Shaping a minibinder against the ATP10 protein

The starting design is an 89-residue minibinder that lays three helices and a loop against a largely helical patch of the ATP10 protein from an Anaerolineae bacterium. All structures here are computed, and each effect on binding is judged from a predicted interface rather than measured.

Target sequence, possibly one domain of the protein: MQFPPIEGSNLAKRTFRLPNDLEGELNVVLVAFQRWHQDQVDTWAPLLDELEGTVPGFRYYELPVIRSMNRFSQWMLDEGMRAGIPSQPVRARTITIYTDKEEFRSALQMPEENNIYLMLVTRQGKILWRGRGAYTQETARSLSQAVADQLVAVR

Starting binder: QSDKKKEEDEKKFEKAKKKFEKVIKLEKELNDKEAKKVRKFFRNLFFDFMDIEDITDEELEKLLLVALDDLLEMVEYWPKRRRRRRRRR

Computed backbone of the complex, before any changes:
Amino acid sequence: MQFPPIEGSNLAKRTFRLPNDLEGELNVVLVAFQRWHQDQVDTWAPLLDELEGTVPGFRYYELPVIRSMNRFSQWMLDEGMRAGIPSQPVRARTITIYTDKEEFRSALQMPEENNIYLMLVTRQGKILWRGRGAYTQETARSLSQAVADQLVAVR
Amino acid sequence: QSDKKKEEDEKKFEKAKKKFEKVIKLEKELNDKEAKKVRKFFRNLFFDFMDIEDITDEELEKLLLVALDDLLEMVEYWPKRRRRRRRRR
Repeated sequence: MQFPPIEGSNLAKRTFRLPNDLEGELNVVLVAFQRWHQDQVDTWAPLLDELEGTVPGFRYYELPVIRSMNRFSQWMLDEGMRAGIPSQPVRARTITIYTDKEEFRSALQMPEENNIYLMLVTRQGKILWRGRGAYTQETARSLSQAVADQLVAVR
Repeated sequence: QSDKKKEEDEKKFEKAKKKFEKVIKLEKELNDKEAKKVRKFFRNLFFDFMDIEDITDEELEKLLLVALDDLLEMVEYWPKRRRRRRRRR
């Protein structure tokens, strides 16, 4: 399964042409559609920070996916989120995507917007693993296994 | 009309930009606890717009401008409230 080509901008005002601009050889992207999803994304931070520090070439990103709107409203929303996020590393990993949300969900087989989705993605767009919702030990073990499997396969 | 619309859009951007710049400047004057509360409040507020449906672009724009004004009022309020509380007994 392939991650579709799509453009976003991080909260440090850098354009990302996904998946090619993803910085890691292995990347977790956490897709969020709704406000309360920030709490779900936050539950993953301890594991993902640890993986970023211990697995060479591992990165992670949060992708707020938002319906398309006019240029001024998109700029306003990005600036508002920037004002609420003082951490530069968090700004840099947060990539806003303004798109047709239904088309995006269909392309990635995301049937609902009521939870976050996680994907382990290569820079070439290959989706190696998928997860759903807030951190659970079972899902985290599954992610860690998928990362480990890729490190063995590369060797 | 195209030129007139363009000028109106540029004015709108400039006004909003000045308000955001003022918020960022004033936020630096808050203590850590106040700053954290303000940031959480406005993260929640602006993220609500992620899933708003059945709204025109013009209505959304108006809501965003109100949200920015609310943010500015909040960051201006905290320092004044601290000064008033220090005068108690």

On binder helix 1, F13 and F20 rest against target W75, with F13 also reaching target F72. Helix 2 sets F46, F47 and F49 against target G80, M81 and L77, and M50 against target F33, P64 and I66. Helix 3 gathers leucines around target M76. Binder D48 and D57 form salt bridges with target R35 and R67. Each trial alters the best binder so far, called the reference, and is compared with it.

Problem: What happens with F13M and K17V on helix 1, plus F47K on helix 2?

Solution: The design ranks far lower. In the reference, F13 and K17 touch target W75, and F47 lies against target R35, Q38 and M81. The variant has no reliable placement. A lysine beside target R35 may be repelled, but the three changes cannot be separated.

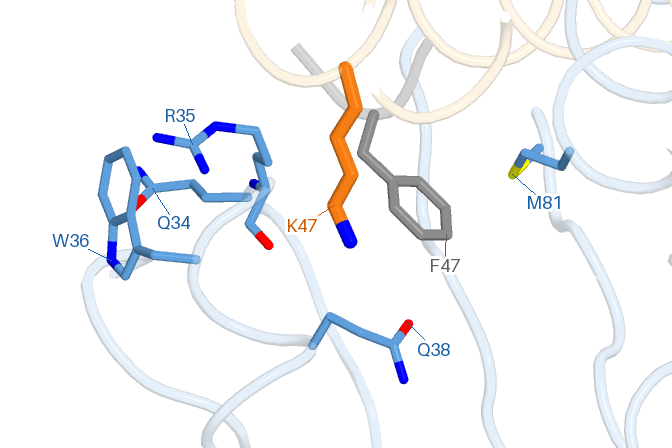
F47K, laid onto the earlier design's pose near target R35, Q38 and M81, with the old side chain gray, the new one orange and target residues blue. Dashes in these pictures mark polar contacts in a single prediction; the description keeps to bonds found in a majority of the models.

Problem: How does the binder fare with K12R, F20I and F47V?

Solution: Predicted affinity is much lower. K12 originally touches target F72, while F20 spans target W75, M76, E79 and G80. No convincing complex emerges, perhaps because smaller, branched side chains cannot cover what the two rings do.

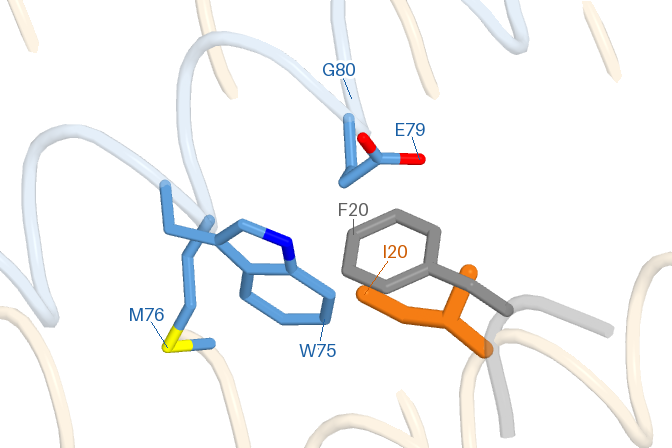
F20I beside target W75, M76, E79 and G80.

Problem: What follows from R43E on helix 2 and E61Q on helix 3?

Solution: This is a far poorer predicted binder. Position 43 leaves target I85 and only grazes target R35 and Q38, while binder M50 loses target F33. Q61 still meets target F72. Both changes alter charge, and either could be responsible.

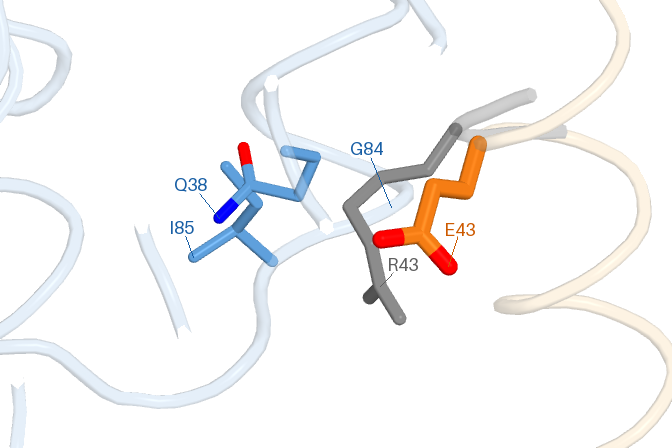
R43E with target Q38, G84 and I85.

Problem: Where do F20E, E27L and E61R leave the design?

Solution: It is much less likely to bind, by the model, and its position is uncertain. In the reference, E27 on helix 1 just brushes target A83 and E61 touches target F72. Putting a charge where F20 covers target W75 and M76 is plausibly costly, as is reversing the charge at 61.

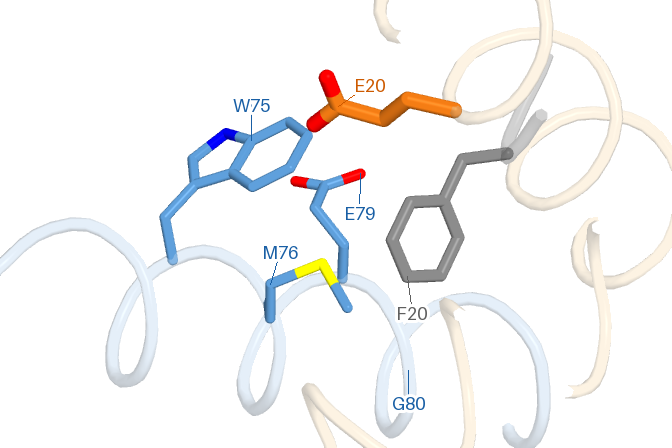
F20E, laid onto the earlier design's pose, with target W75, M76, E79 and G80.

Problem: What is the effect of F20Y, R39Y and M50A?

Solution: The ranking hardly moves. Y20 keeps the ring's contacts and adds hydrogen bonds to the backbone of target M76 and G80. On helix 2, Y39 trades target P86 for I85, and A50 keeps only target I66. Gains and losses may cancel.

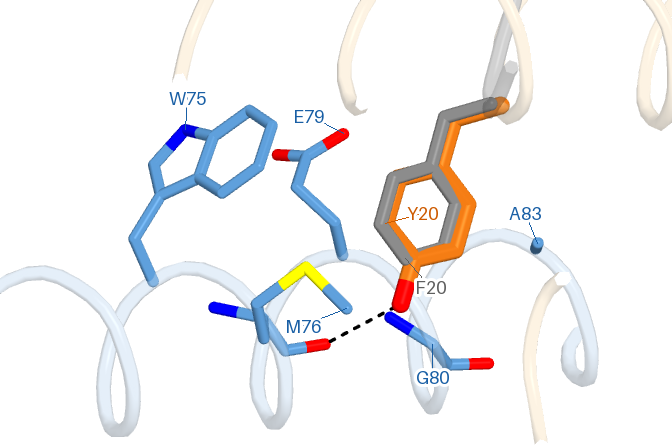
F20Y among target W75, M76, E79, G80 and A83.

Problem: Does lengthening a helix 2 acid, D48E, matter?

Solution: Predicted affinity is about the same. The salt bridge to target R35 fades to a glancing contact, while binder F42 gains target G84. That bridge seems dispensable here.

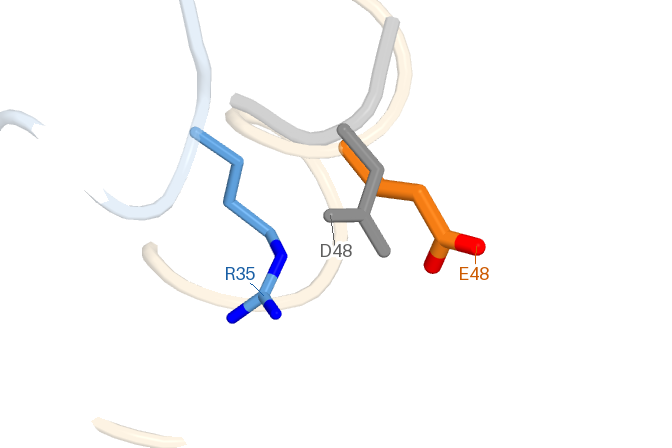
D48E next to target R35.

Problem: What comes of R39H with I52Y, in the loop after helix 2?

Solution: The pair ranks higher and becomes the reference. H39 keeps target P86 but releases target G84, and Y52 retains a backbone hydrogen bond to target R67. Binder F47 now reaches target I85, and the backbone of binder I55 bonds to target R67. The benefit may come from neighbours settling, though neither change is isolated.

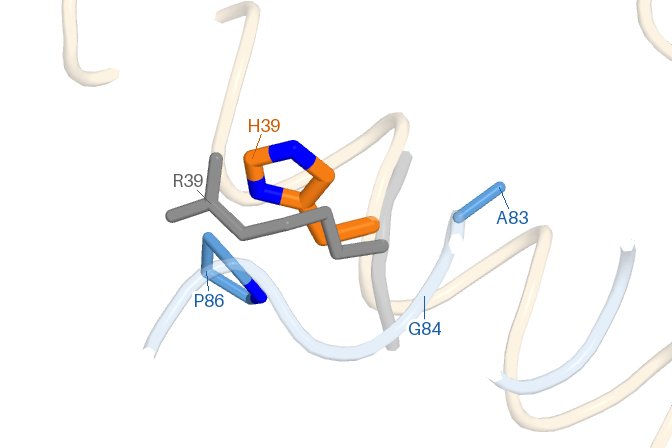
R39H near target A83, G84 and P86.

Problem: How do two tyrosines, F13Y on helix 1 and D57Y on helix 3, perform?

Solution: They are expected to hurt badly. In the reference, F13 contacts target F72 and W75, while D57 pairs with target R67 and bonds to the backbone of target N70. Tyrosine cannot supply that salt bridge, which may be why the variant finds no dependable fit, although F13Y could contribute.

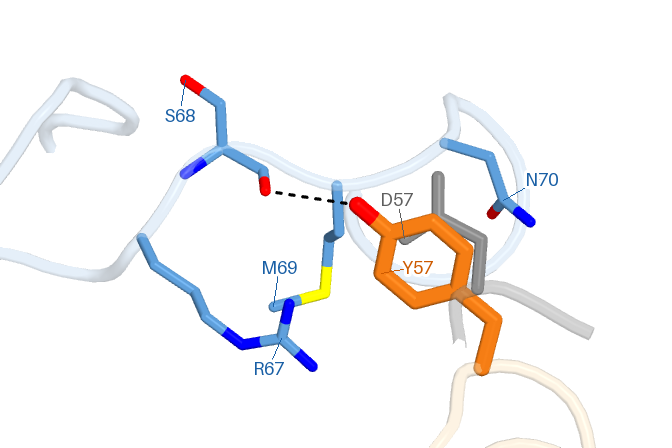
D57Y with target R67, S68, M69 and N70.

Problem: What does F42L do on helix 2?

Solution: It ranks about level with the reference. Leucine covers target A83 and G84 as phenylalanine does, suggesting that these small residues need no aromatic partner.

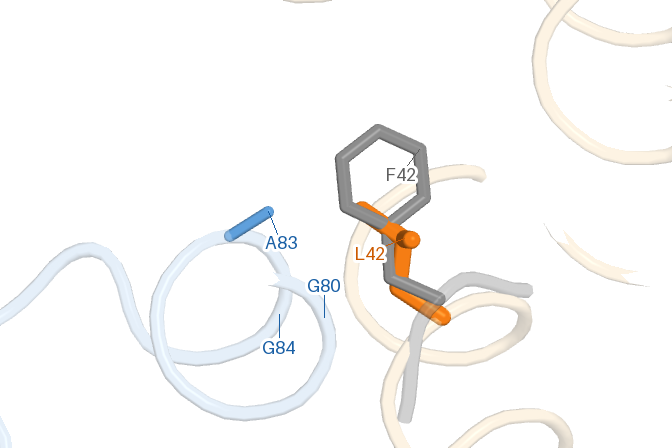
F42L beside target G80, A83 and G84.

Problem: What if F13M and Y52V accompany L64F on helix 3?

Solution: Predicted affinity is lower. M13 keeps target F72 but loses target W75, while V52 preserves the backbone bond. L64 touches target S73, M76 and L77, whereas F64 reaches only M76. Thinner packing on both helices is a likely cause.

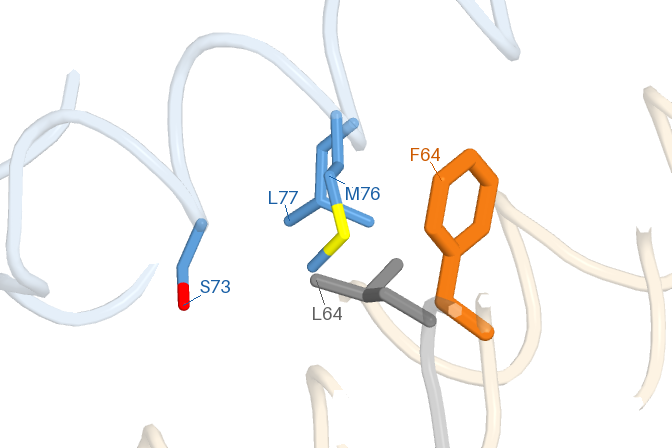
L64F against target S73, M76 and L77.

Problem: How does F49N on helix 2 combine with E61R?

Solution: The variant ranks far lower. Reference F49 rests on target L77, and E61 now hydrogen-bonds to target N70 besides touching target F72. The model cannot place the variant with confidence; losing either the nonpolar ring or the acid could explain that.

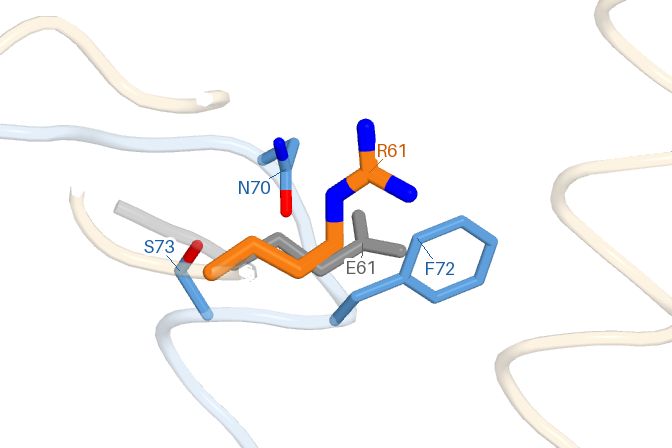
E61R near target N70, F72 and S73.

Problem: What results from M50W and L64H?

Solution: They make a poorer predicted binder. W50 keeps most of methionine's contacts and bonds to the backbone of target F33, but H64 loses target S73. Binder F47, F49 and L68 also lose target Q38, L77 and M76, respectively. The bulky tryptophan may displace its neighbours, or polar histidine may suit its greasy surroundings poorly.

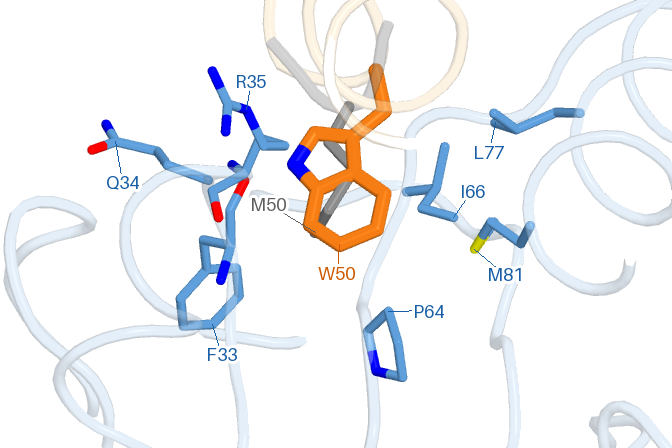
M50W among target F33, Q34, R35, P64, I66 and M81.

Problem: What does E61V do alone?

Solution: By the model, binding becomes much less likely. No trustworthy pose remains, and valine cannot reproduce the hydrogen bond to target N70. Since the glutamine and arginine variants also rank far lower, glutamate's charge and reach probably both matter.

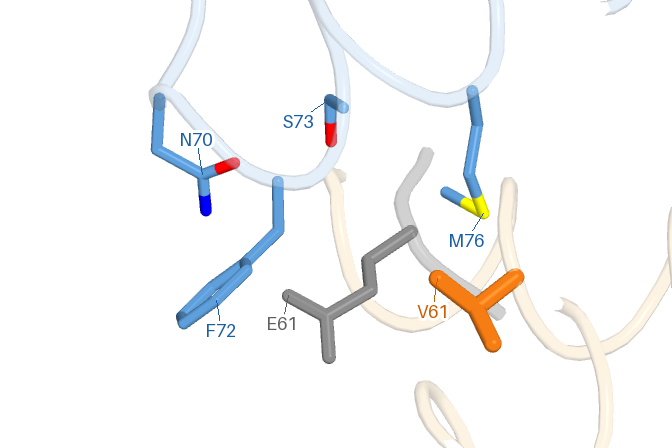
E61V with target N70, F72, S73 and M76.

Problem: How does F42M compare with the reference?

Solution: Predicted affinity is higher, and the change is carried forward. M42 still covers target A83 and G84, and binder F46 gains target M81, although binder Y52 and D57 each lose a hydrogen bond. A flexible, unbranched chain may let helix 2 settle in a way that phenylalanine and leucine do not.

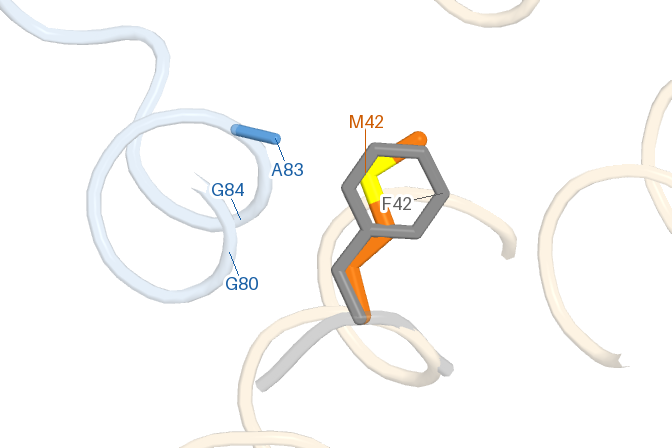
F42M beside target G80, A83 and G84.

Problem: What happens when K12A joins the loop changes E53D and I55Q?

Solution: Together they are expected to help, giving a new reference. A12 still touches target F72, D53 keeps the salt bridge to target K101, and Q55 keeps the backbone bond to target R67. These contacts explain little. The gain may lie elsewhere, as binder D51 bonds to the backbone of target R35, and binder D57 and L60 pick up target M69 and R67.

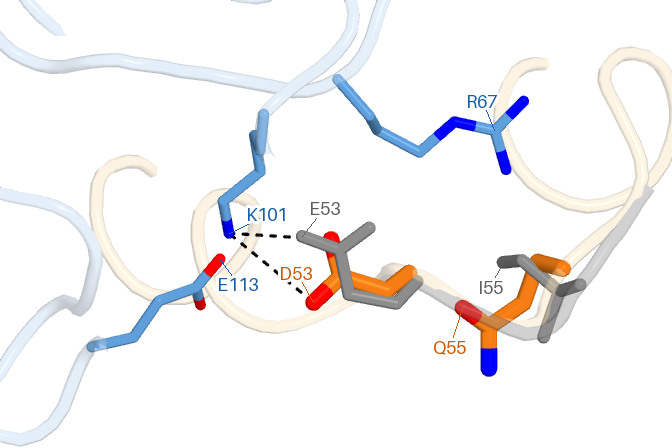
E53D and I55Q with target R67, K101 and E113.

Problem: What is the effect of E7K on helix 1 and L65M on helix 3?

Solution: The ranking is essentially unchanged, so the reference stays. Position 7 has no consistent target contact, and methionine meets target F72 and M76 just as leucine does.

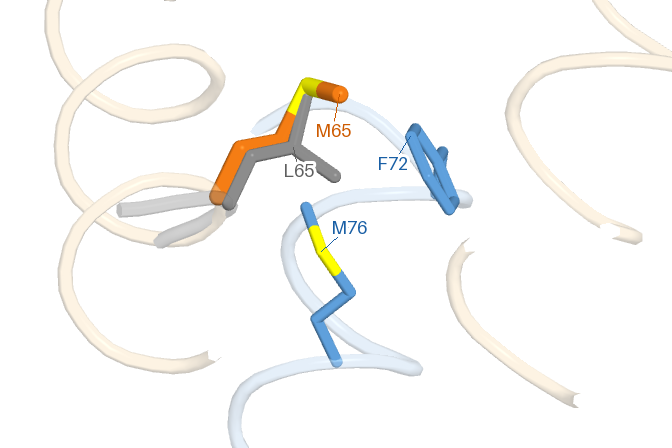
L65M against target F72 and M76.

The best design carries K12A, R39H, F42M, I52Y, E53D and I55Q. It ranks far higher than the start, with a confidently predicted interface.

Final binder: QSDKKKEEDEKAFEKAKKKFEKVIKLEKELNDKEAKKVHKFMRNLFFDFMDYDDQTDEELEKLLLVALDDLLEMVEYWPKRRRRRRRRR

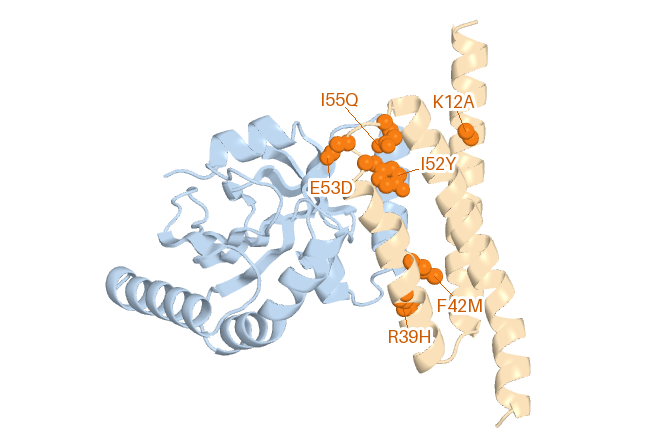
The final complex, with the target pale blue, the binder pale orange and side chains that differ from the start as orange spheres.

The predictions favor broad nonpolar cover of the target from F72 to I85. On the binder, that means aromatic rings at 13, 20, 46, 47 and 49, leucine at 64 and methionine at 42. Among these, only position 42 is tested alone, and 46 is never varied. Around this core, the favored design keeps E61 by target N70, and pairs D57, D53 and R43 with target R67, K101 and D42. The loop also holds target R67 through its backbone, which leaves room for different side chains.

Conservative swaps at binder 48 and 65 appear neutral. The clearest thing to avoid is replacing binder E61. Combined changes also argue against shrinking the rings or making them charged or strongly polar, putting a ring at 64, removing the acid at 57, and reversing the charge at 43.